Target, a YCII-related domain-containing protein from Jiulongibacter sediminis: MPQYVITAHDFKDKNALKRRTEARPDHLEKAKELKDKGNFVKSAALLDENQNMNGSVMLMDFESEEELQQWLKSEPYILQKVWDKVDIAEAKIATL

Starting binder, a 125-residue nanobody: QVQLVESGGGSVQAGGSLRLSCAASGSTSRIFVMGWFRQAPGKEREGVAALNVVTGTTYYADSVKGRFTVSLDNAKNTVYLQMNSLKPEDTALYYCAADTIPRGSDALGLDYKYWGQGTQVTVSA

The predicted pose of the binder on its target:
């Protein structure tokens, strides 16, 4: 099953962090749905020099790139304009 | 694979208008952003306008703000560039491009995954 690293960078306007805070409950609910389906491995919020969240790294497990795209188009951080740019790389996630 | 076909190019006098179309086909459900680019003779290719097809967010080069409008029809597979108040400086080969990730503020950057063949726009004084 293909694994992916998704690196997302938030909008940089003065209201971006507020939008992230407001969208976060929906984001976490989507993440729980993905975890229940076996699609979610791990994530982290990225921080700027002032310790404010300004991005995300998502470690994900999807059957195909098409499933990943369907998730991304429904992701609350996309729809509520939290994530501005998203990079996707196919990956092997280490097991410890 | 995504294929992009531009149309609507032509010749017009300064002050005129043209509407470009870009029809996407193939694996179009993968498209996240579509953009318009142009290359004038002797110049580097530059981003003109772009649209996130999921959120509707638009991006414009400063040189075209207020004159050009990018839009998506209801099918989501076709993006338009309405070009008003055209100037001789707008003369260029216009390309459509598409990418499968949100590009955000990099939406006018040149590293898009899929490209059309281009349509010529010529604006005479």
């Amino acid at each position: 099953m293909p694994q992916y690293v998704i690196t997302a960078h938030d909008f940089k306007d003065k209201n971006a962090l507020k939008r992230r805070t407001e969208a976060r409950p929906d984001h976490l609910e989507k993440a729980k749905e993905l975890k229940d389906k076996g699609n979610f491995v791990k994530s982290a919020a990225l921080l700027d020099e002032n310790q404010n969240m300004n991005g995300s790294v998502m470690l994900m497990d999807f059957e195909s790139e098409e499933e990943l795209q369907q998730w991304l188009k429904s992701e609350p951080y996309i729809l509520q304009k939290v994530w501005d740019k998203v990079d996707i790389a196919e990956a092997k996630i280490a097991t410890l | 694979q995504v294929q992009l076909v531009e149309s609507g190019g032509g010749s017009v006098q300064a002050g005129g208008s043209l509407r470009l179309s870009c029809a996407a086909s193939g694996s179009t459900s993968r498209i996240f952003v579509m953009g318009w680019f142009r290359q004038a003779p002797g110049k580097e290719r530059e981003g003109v306008a772009a649209l996130n097809v999921v959120t509707g967010t638009t991006y414009y080069a400063d040189s075209v703000k207020g004159r050009f409008t990018v839009s998506l029809d209801n099918a989501k597979n076709t993006v338009y560039l309405q070009m008003n108040s055209l100037k001789p400086e707008d003369t260029a080969l216009y390309y459509c491009a598409a990418d499968t990730i949100p590009r955000g503020s990099d939406a006018l950057g040149l590293d898009y995954k899929y490209w059309g063949q281009g349509t010529q726009v010529t604006v005479s004084a």

The site on the target joins a helical stretch, including Gln69, Leu72, Lys73 and Ile78, to a strand running from Asp84 to Ile88. The binder's CDR1 and CDR2 loops meet the helical part, while CDR3 lies along the strand. Numbering is sequential along each chain and follows no antibody scheme. Every structure and binding outcome here is computed; none is measured. Each mutant is made from, and compared with, the best design so far, called the incumbent.

## Mutant 1

Arg30Ser in CDR1 with Ile101Leu in CDR3 is predicted to be beneficial. Serine gives up a salt bridge to target Glu65 and only grazes target Gln69 and Lys73, while leucine keeps the hydrophobic contact with target Ile88. The bridge appears dispensable, but the contacts do not explain the gain. Both mutations carry forward.

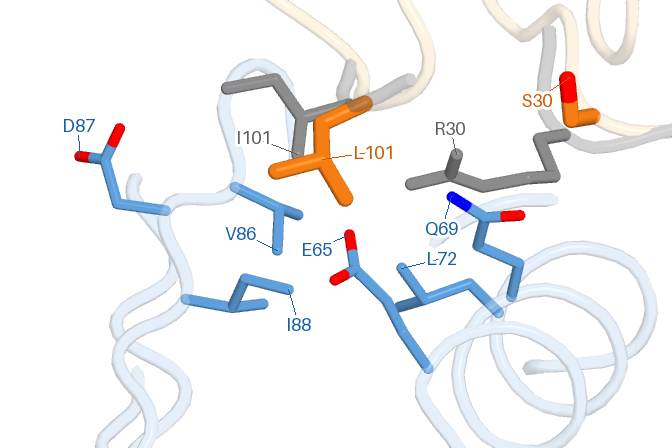
Arg30Ser and Ile101Leu, with old side chains gray, new ones orange, and target residues, including Glu65, Gln69 and Ile88, blue. Each close-up shows one of several predicted models, with close polar atoms joined by dashes; the text goes by what most predictions agree on, which may be fewer bonds.

## Mutant 2

Together, Val53Ile, Asp106Glu and Leu110Gly are predicted to be neutral, so the incumbent stays. The longer glutamate in CDR3 retains the salt bridge to target Lys85 and adds packing against it. Binder positions 53 and 110 make no lasting contact before or after.

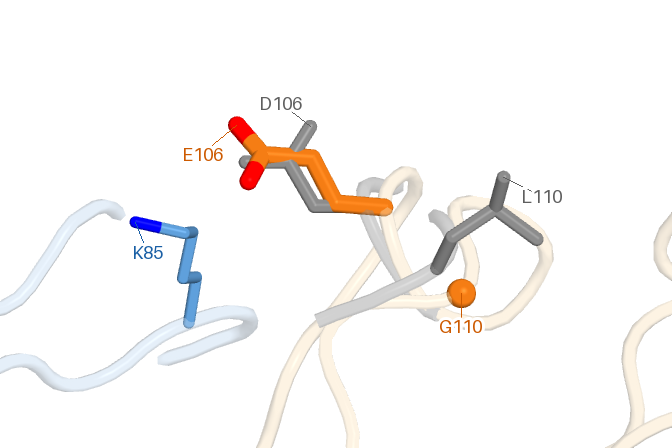
Asp106Glu and Leu110Gly with target Lys85.

## Mutant 3

Tyr59Gln, Pro102Leu and Gly104Tyr are predicted to be strongly deleterious. In the incumbent, Tyr59 hydrogen-bonds to target Asp84, and Pro102 and Gly104 pair backbone to backbone with target Val86 and Asp84. The mutant has no reliable binding geometry, perhaps because larger side chains keep CDR3 from the strand.

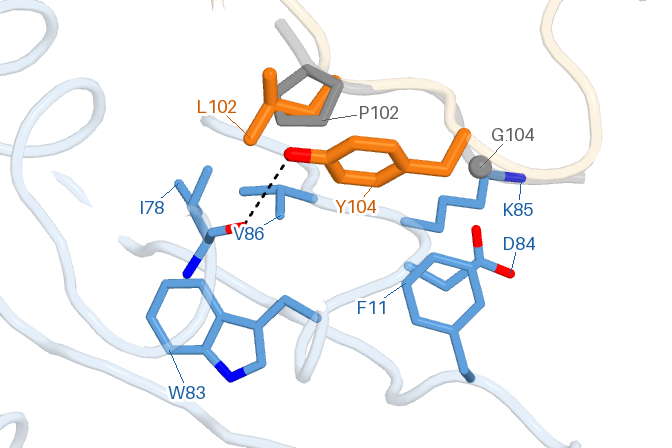
Pro102Leu and Gly104Tyr near target Trp83, Asp84 and Val86.

## Mutant 4

For Thr100Lys with Leu101Tyr, the predicted effect is deleterious. Lysine forms a salt bridge to target Glu65, which threonine only brushes. Tyrosine hydrogen-bonds to the same glutamate and extends the packing from target Ile88 to Leu68, Gln69 and Leu72. However, binder Ile31 and Pro102 lose their backbone bonds to target Lys73 and Val86, a loss that may outweigh the new contacts.

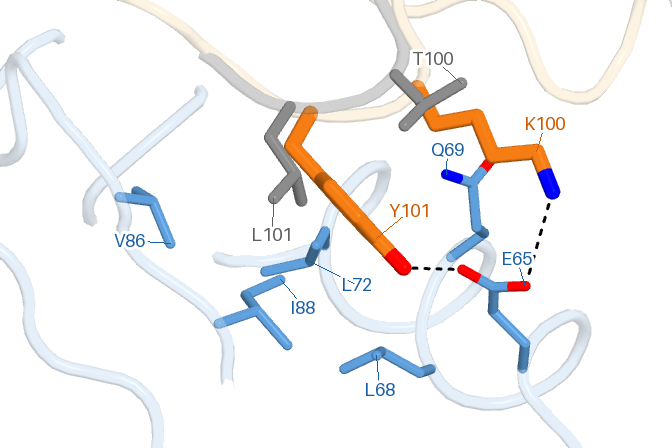
Thr100Lys and Leu101Tyr with target Glu65, Leu68, Gln69, Leu72 and Ile88.

## Mutant 5

Pairing Asp106Glu with Ala107Gly is predicted to be neutral. Glutamate again adds packing to the salt bridge with target Lys85, and binder position 107 has no stable contact as either residue. The incumbent is retained.

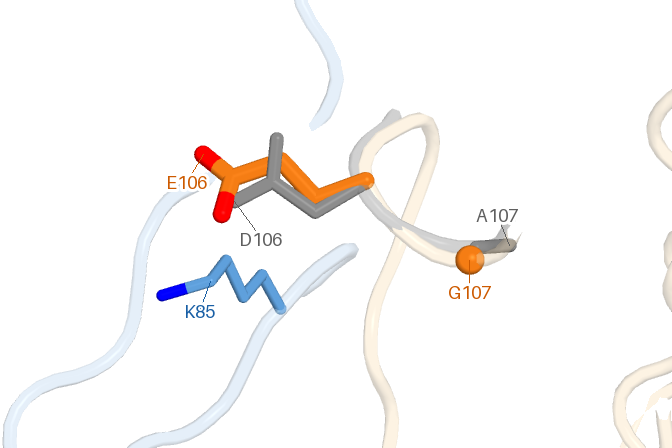
Asp106Glu and Ala107Gly with target Lys85.

## Mutant 6

Ser30Gln with Pro102Arg is predicted to be severely deleterious. Binder Ser30 has little contact to lose, but Pro102 both rests against target Val86 and bonds to its backbone. No dependable complex emerges, plausibly because a flexible, charged arginine cannot replace a compact ring that restrains the loop.

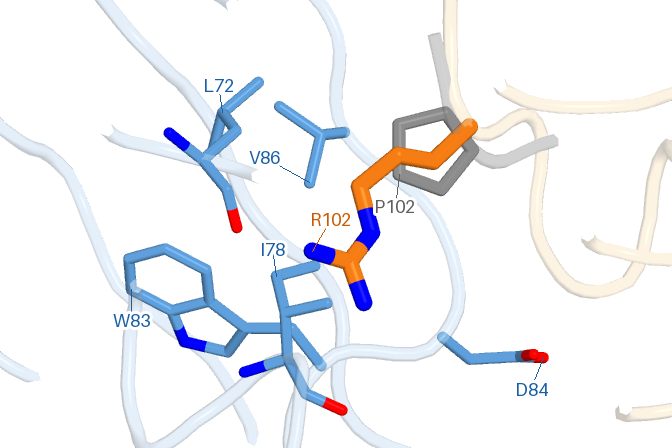
Pro102Arg, overlaid on the incumbent's pose, near target Leu72, Ile78 and Val86.

## Mutant 7

A strongly deleterious effect is predicted for Thr55Lys, Thr100Glu and Gly104His. Lysine puts a charge where binder Thr55 meets the nonpolar target Ile78, glutamate brings like charge near target Glu65, and histidine replaces the glycine bonded to target Asp84. Any could contribute, and the mutant's placement is too uncertain to separate them.

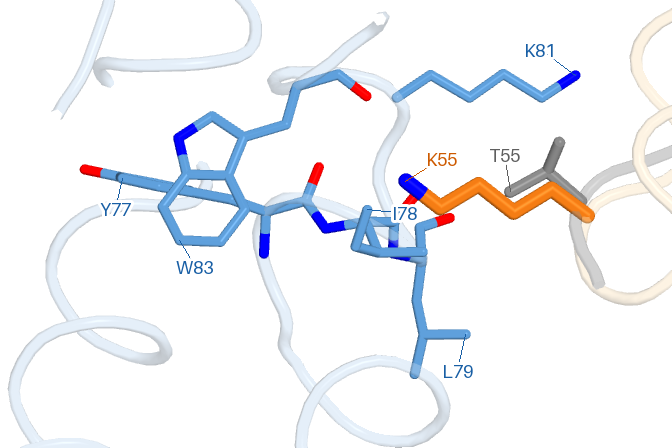
Thr55Lys, overlaid on the incumbent's pose, near target Ile78, Leu79 and Lys81.

## Mutant 8

Ile31Leu, Ser105Leu and Asp106Tyr are together predicted to be highly deleterious. Binder position 31 keeps its backbone bond to target Lys73, so the cause probably lies in CDR3. Tyrosine lies against target Lys85 but cannot replace the salt bridge, and binder positions 104 and 105 both lose their hydrogen bonds to target Asp84.

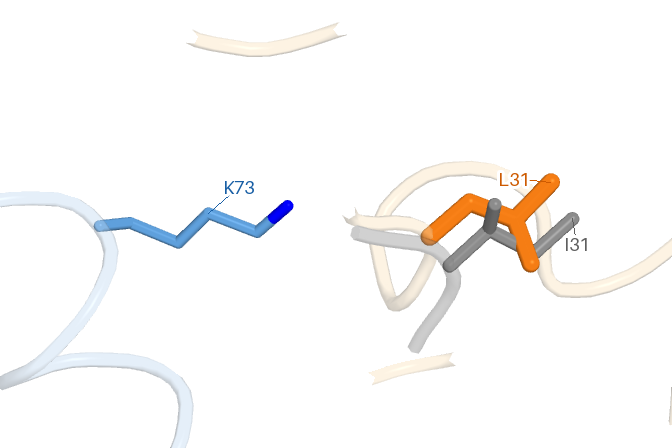
Ile31Leu beside target Lys73.

## Mutant 9

The combination of Ser29Glu, Thr100Lys and Gly104Tyr is predicted to be strongly deleterious. In the incumbent, Ser29 has a backbone hydrogen bond with target Lys73, and Gly104 one with target Asp84. The mutant cannot be placed with confidence. Bulk at binder position 104 is a suspect shared with mutants 3 and 7.

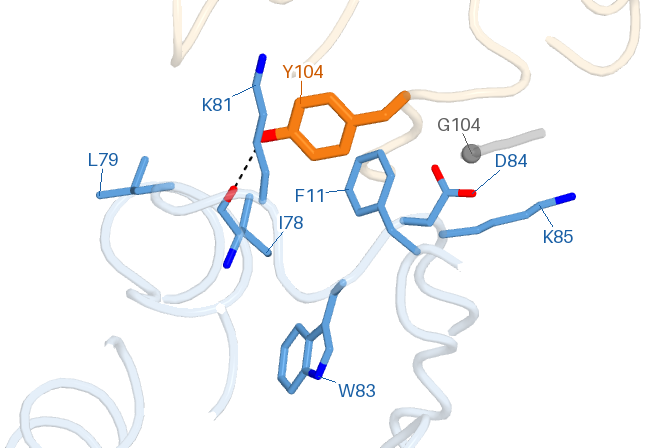
Gly104Tyr with target Phe11, Ile78, Trp83 and Asp84.

## Mutant 10

With Thr55Glu, Tyr59Val and Pro102Tyr, the prediction is severely deleterious. The original residues engage target Ile78, Asp84 and Val86, respectively. Valine lacks a hydrogen-bonding hydroxyl, and tyrosine may not fit the proline's space, but there is no trustworthy model of the complex to confirm either explanation.

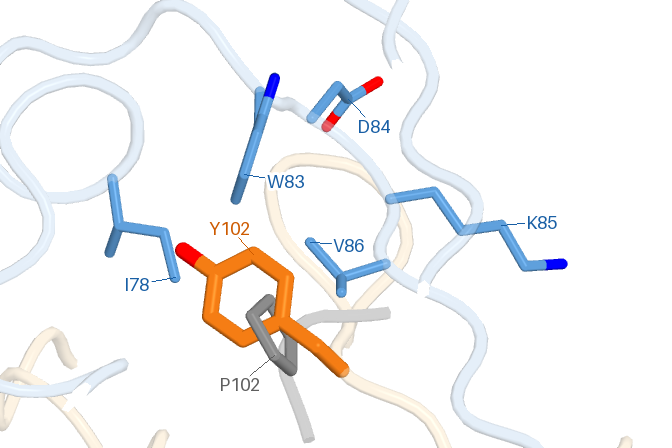
Pro102Tyr near target Ile78, Trp83 and Val86.

## Mutant 11

Ser30Tyr, Phe32Val and Ser105His are predicted to be highly deleterious. Binder Phe32 spans target Leu72, Lys73 and Ile78, a patch that valine is probably too small to cover. Large rings also replace two serines, with binder Ser105 previously bonded to target Asp84. The new contacts cannot be reliably assigned.

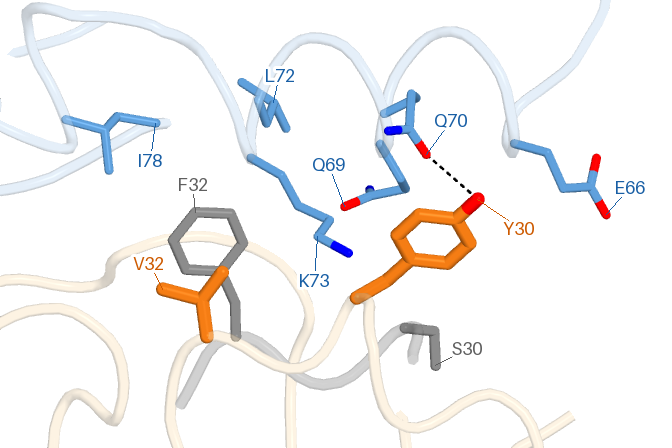
Ser30Tyr and Phe32Val with target Gln69, Leu72, Lys73 and Ile78.

## Mutant 12

Thr57Asp with Thr100Glu is predicted to be strongly deleterious. Both threonines touch the target only lightly, whereas aspartate forms a salt bridge to target Lys81 and glutamate a backbone bond to target Gln69. Binder Ser105 also gains a hydrogen bond to target Asp84. Yet binder Thr55 leaves target Ile78, and Pro102 loses its bond to target Val86, suggesting that the new polar contacts come at the cost of fit.

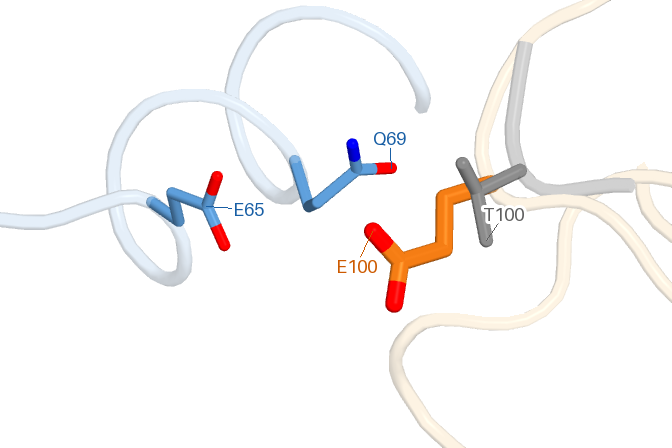
Thr100Glu beside target Glu65 and Gln69.

## Mutant 13

Combining Asp106Glu, Ala107Gly and Leu110Gly is predicted to be beneficial, and all three carry forward. Glutamate keeps the salt bridge to target Lys85 and adds packing, while binder Tyr59 now also packs against target Asp84. Binder positions 107 and 110 still lack steady contacts.

Only Leu110Gly separates this design from neutral mutant 5, yet it also occurs in neutral mutant 2. The benefit thus seems to need the combination, perhaps because two glycines let CDR3 settle more easily.

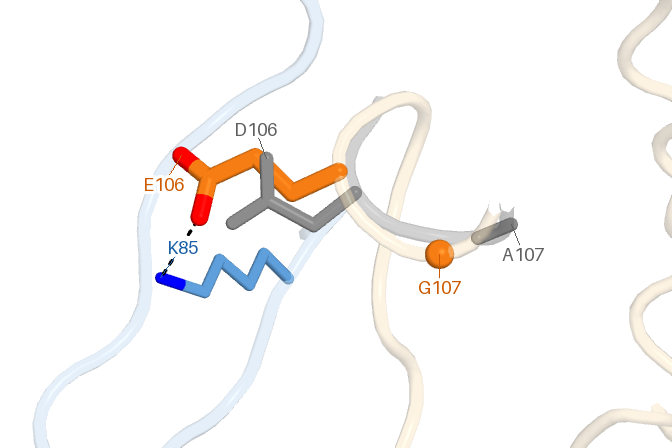
Asp106Glu and Ala107Gly shown with target Lys85.

## Mutant 14

Against the new incumbent, Gly104Gln with Ser105Ala is predicted to be severely deleterious. Glutamine trades the backbone bond to target Asp84 for glancing contact with target Val86 and Asp87, and binder position 105 moves from target Asp84 to Lys85. Binder Leu101 gains contacts with the helix, but Pro102 loses its bond to target Val86 and Tyr59 its packing on target Asp84. The loop appears to slip along the strand.

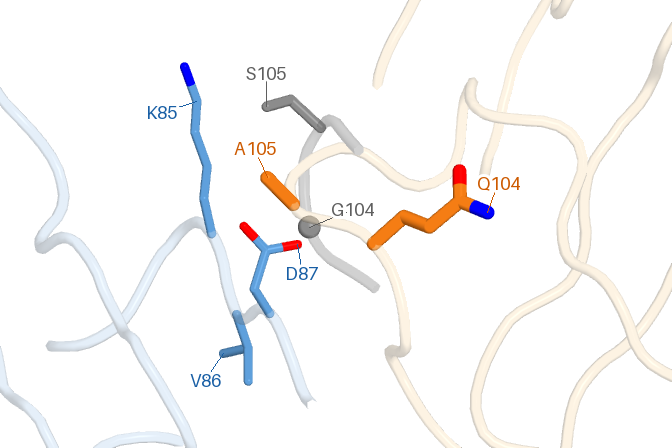
Gly104Gln and Ser105Ala near target Lys85, Val86 and Asp87, with the incumbent overlaid on the new pose.

## Mutant 15

For Arg103Gly with Gly104Thr, a strongly deleterious result is predicted. Binder position 103, formerly in faint contact with target Asp84 and Lys85, takes over the bond from binder Pro102 to target Val86. Threonine lies against target Asp87 instead of bonding to target Asp84, again suggesting a shifted register.

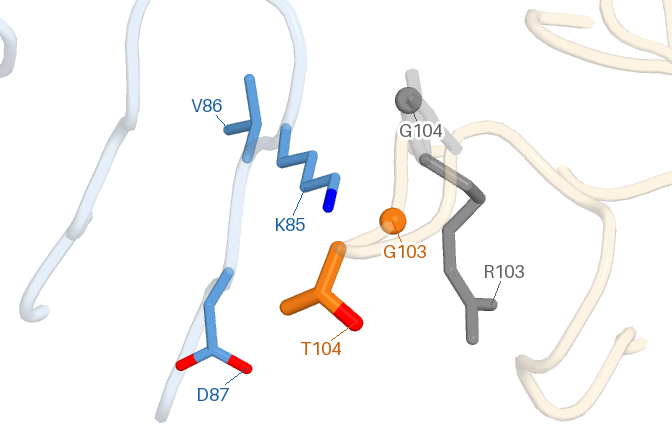
Arg103Gly and Gly104Thr near target Lys85, Val86 and Asp87, with the incumbent overlaid on the new pose.

## Mutant 16

Ser29Asn with Thr57Ser is predicted to be deleterious. Asparagine preserves the backbone bond to target Lys73. In CDR2, Thr57 packs against target Phe11, which serine scarcely reaches, and binder Tyr59 loses its packing on target Asp84. The missing methyl group is a plausible cause, though it is not tested alone.

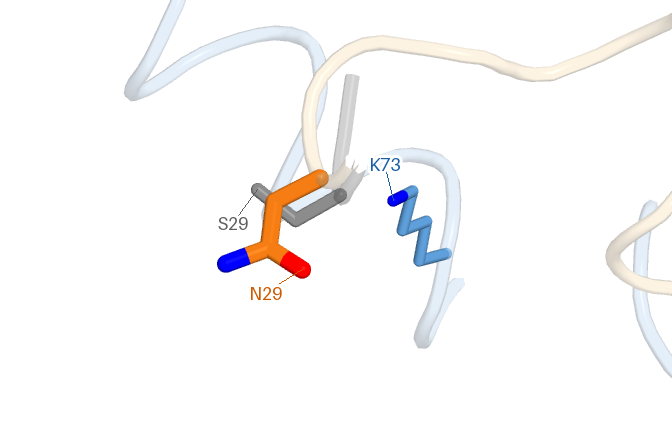
Ser29Asn beside target Lys73.

## Mutant 17

Arg103Gln and Gly104Arg are together predicted to be highly deleterious. Both new residues bond to the backbone of target Val86, and arginine adds packing and a salt bridge with target Asp87. These replace the bonds from binder Pro102 and Gly104 to target Val86 and Asp84. Even a complementary charge apparently cannot compensate for the altered pairing.

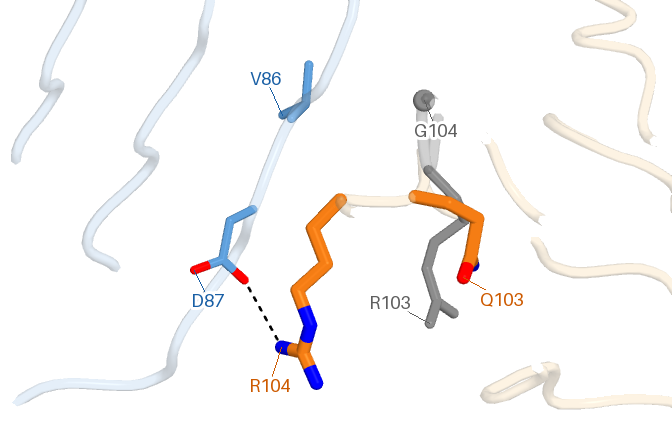
Arg103Gln and Gly104Arg near target Val86 and Asp87, with the incumbent overlaid on the new pose.

## What the predictions favor

The best design is mutant 13, carrying Arg30Ser, Ile101Leu, Asp106Glu, Ala107Gly and Leu110Gly. It is predicted to be far better than the starting binder, and its interface is modelled with confidence.

Final sequence: QVQLVESGGGSVQAGGSLRLSCAASGSTSSIFVMGWFRQAPGKEREGVAALNVVTGTTYYADSVKGRFTVSLDNAKNTVYLQMNSLKPEDTALYYCAADTLPRGSEGLGGDYKYWGQGTQVTVSA

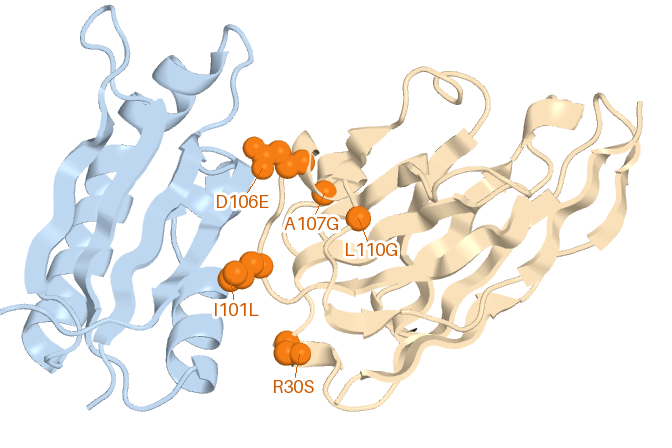
The final complex, with the target pale blue, the binder pale orange, and side chains that differ from the start as orange spheres.

Along the strand, the predictions favor binder Pro102 and Gly104, paired with the backbone of target Val86 and Asp84. Every mutant replacing either fares far worse, although neither is changed alone. On either side they favor an aliphatic residue at binder position 101 against target Ile88 and an acid at 106 against target Lys85, best as glutamate accompanied by glycines at 107 and 110.

In CDR1, the favored binder keeps backbone hydrogen bonds from positions 29 and 31 to target Lys73, with aromatic Phe32 across target Leu72, Lys73 and Ile78. In CDR2, the small branched Val54, Thr55 and Thr57 fit against target Lys73, Ile78 and Phe11, and Tyr59 hydrogen-bonds to target Asp84.

The predictions disfavor designs with bulk at binder positions 102, 104 or 105, or charge at 55 or 100, though all this evidence comes from combined mutations. Added salt bridges and packing do not improve any design that loses the original backbone pairing with the strand.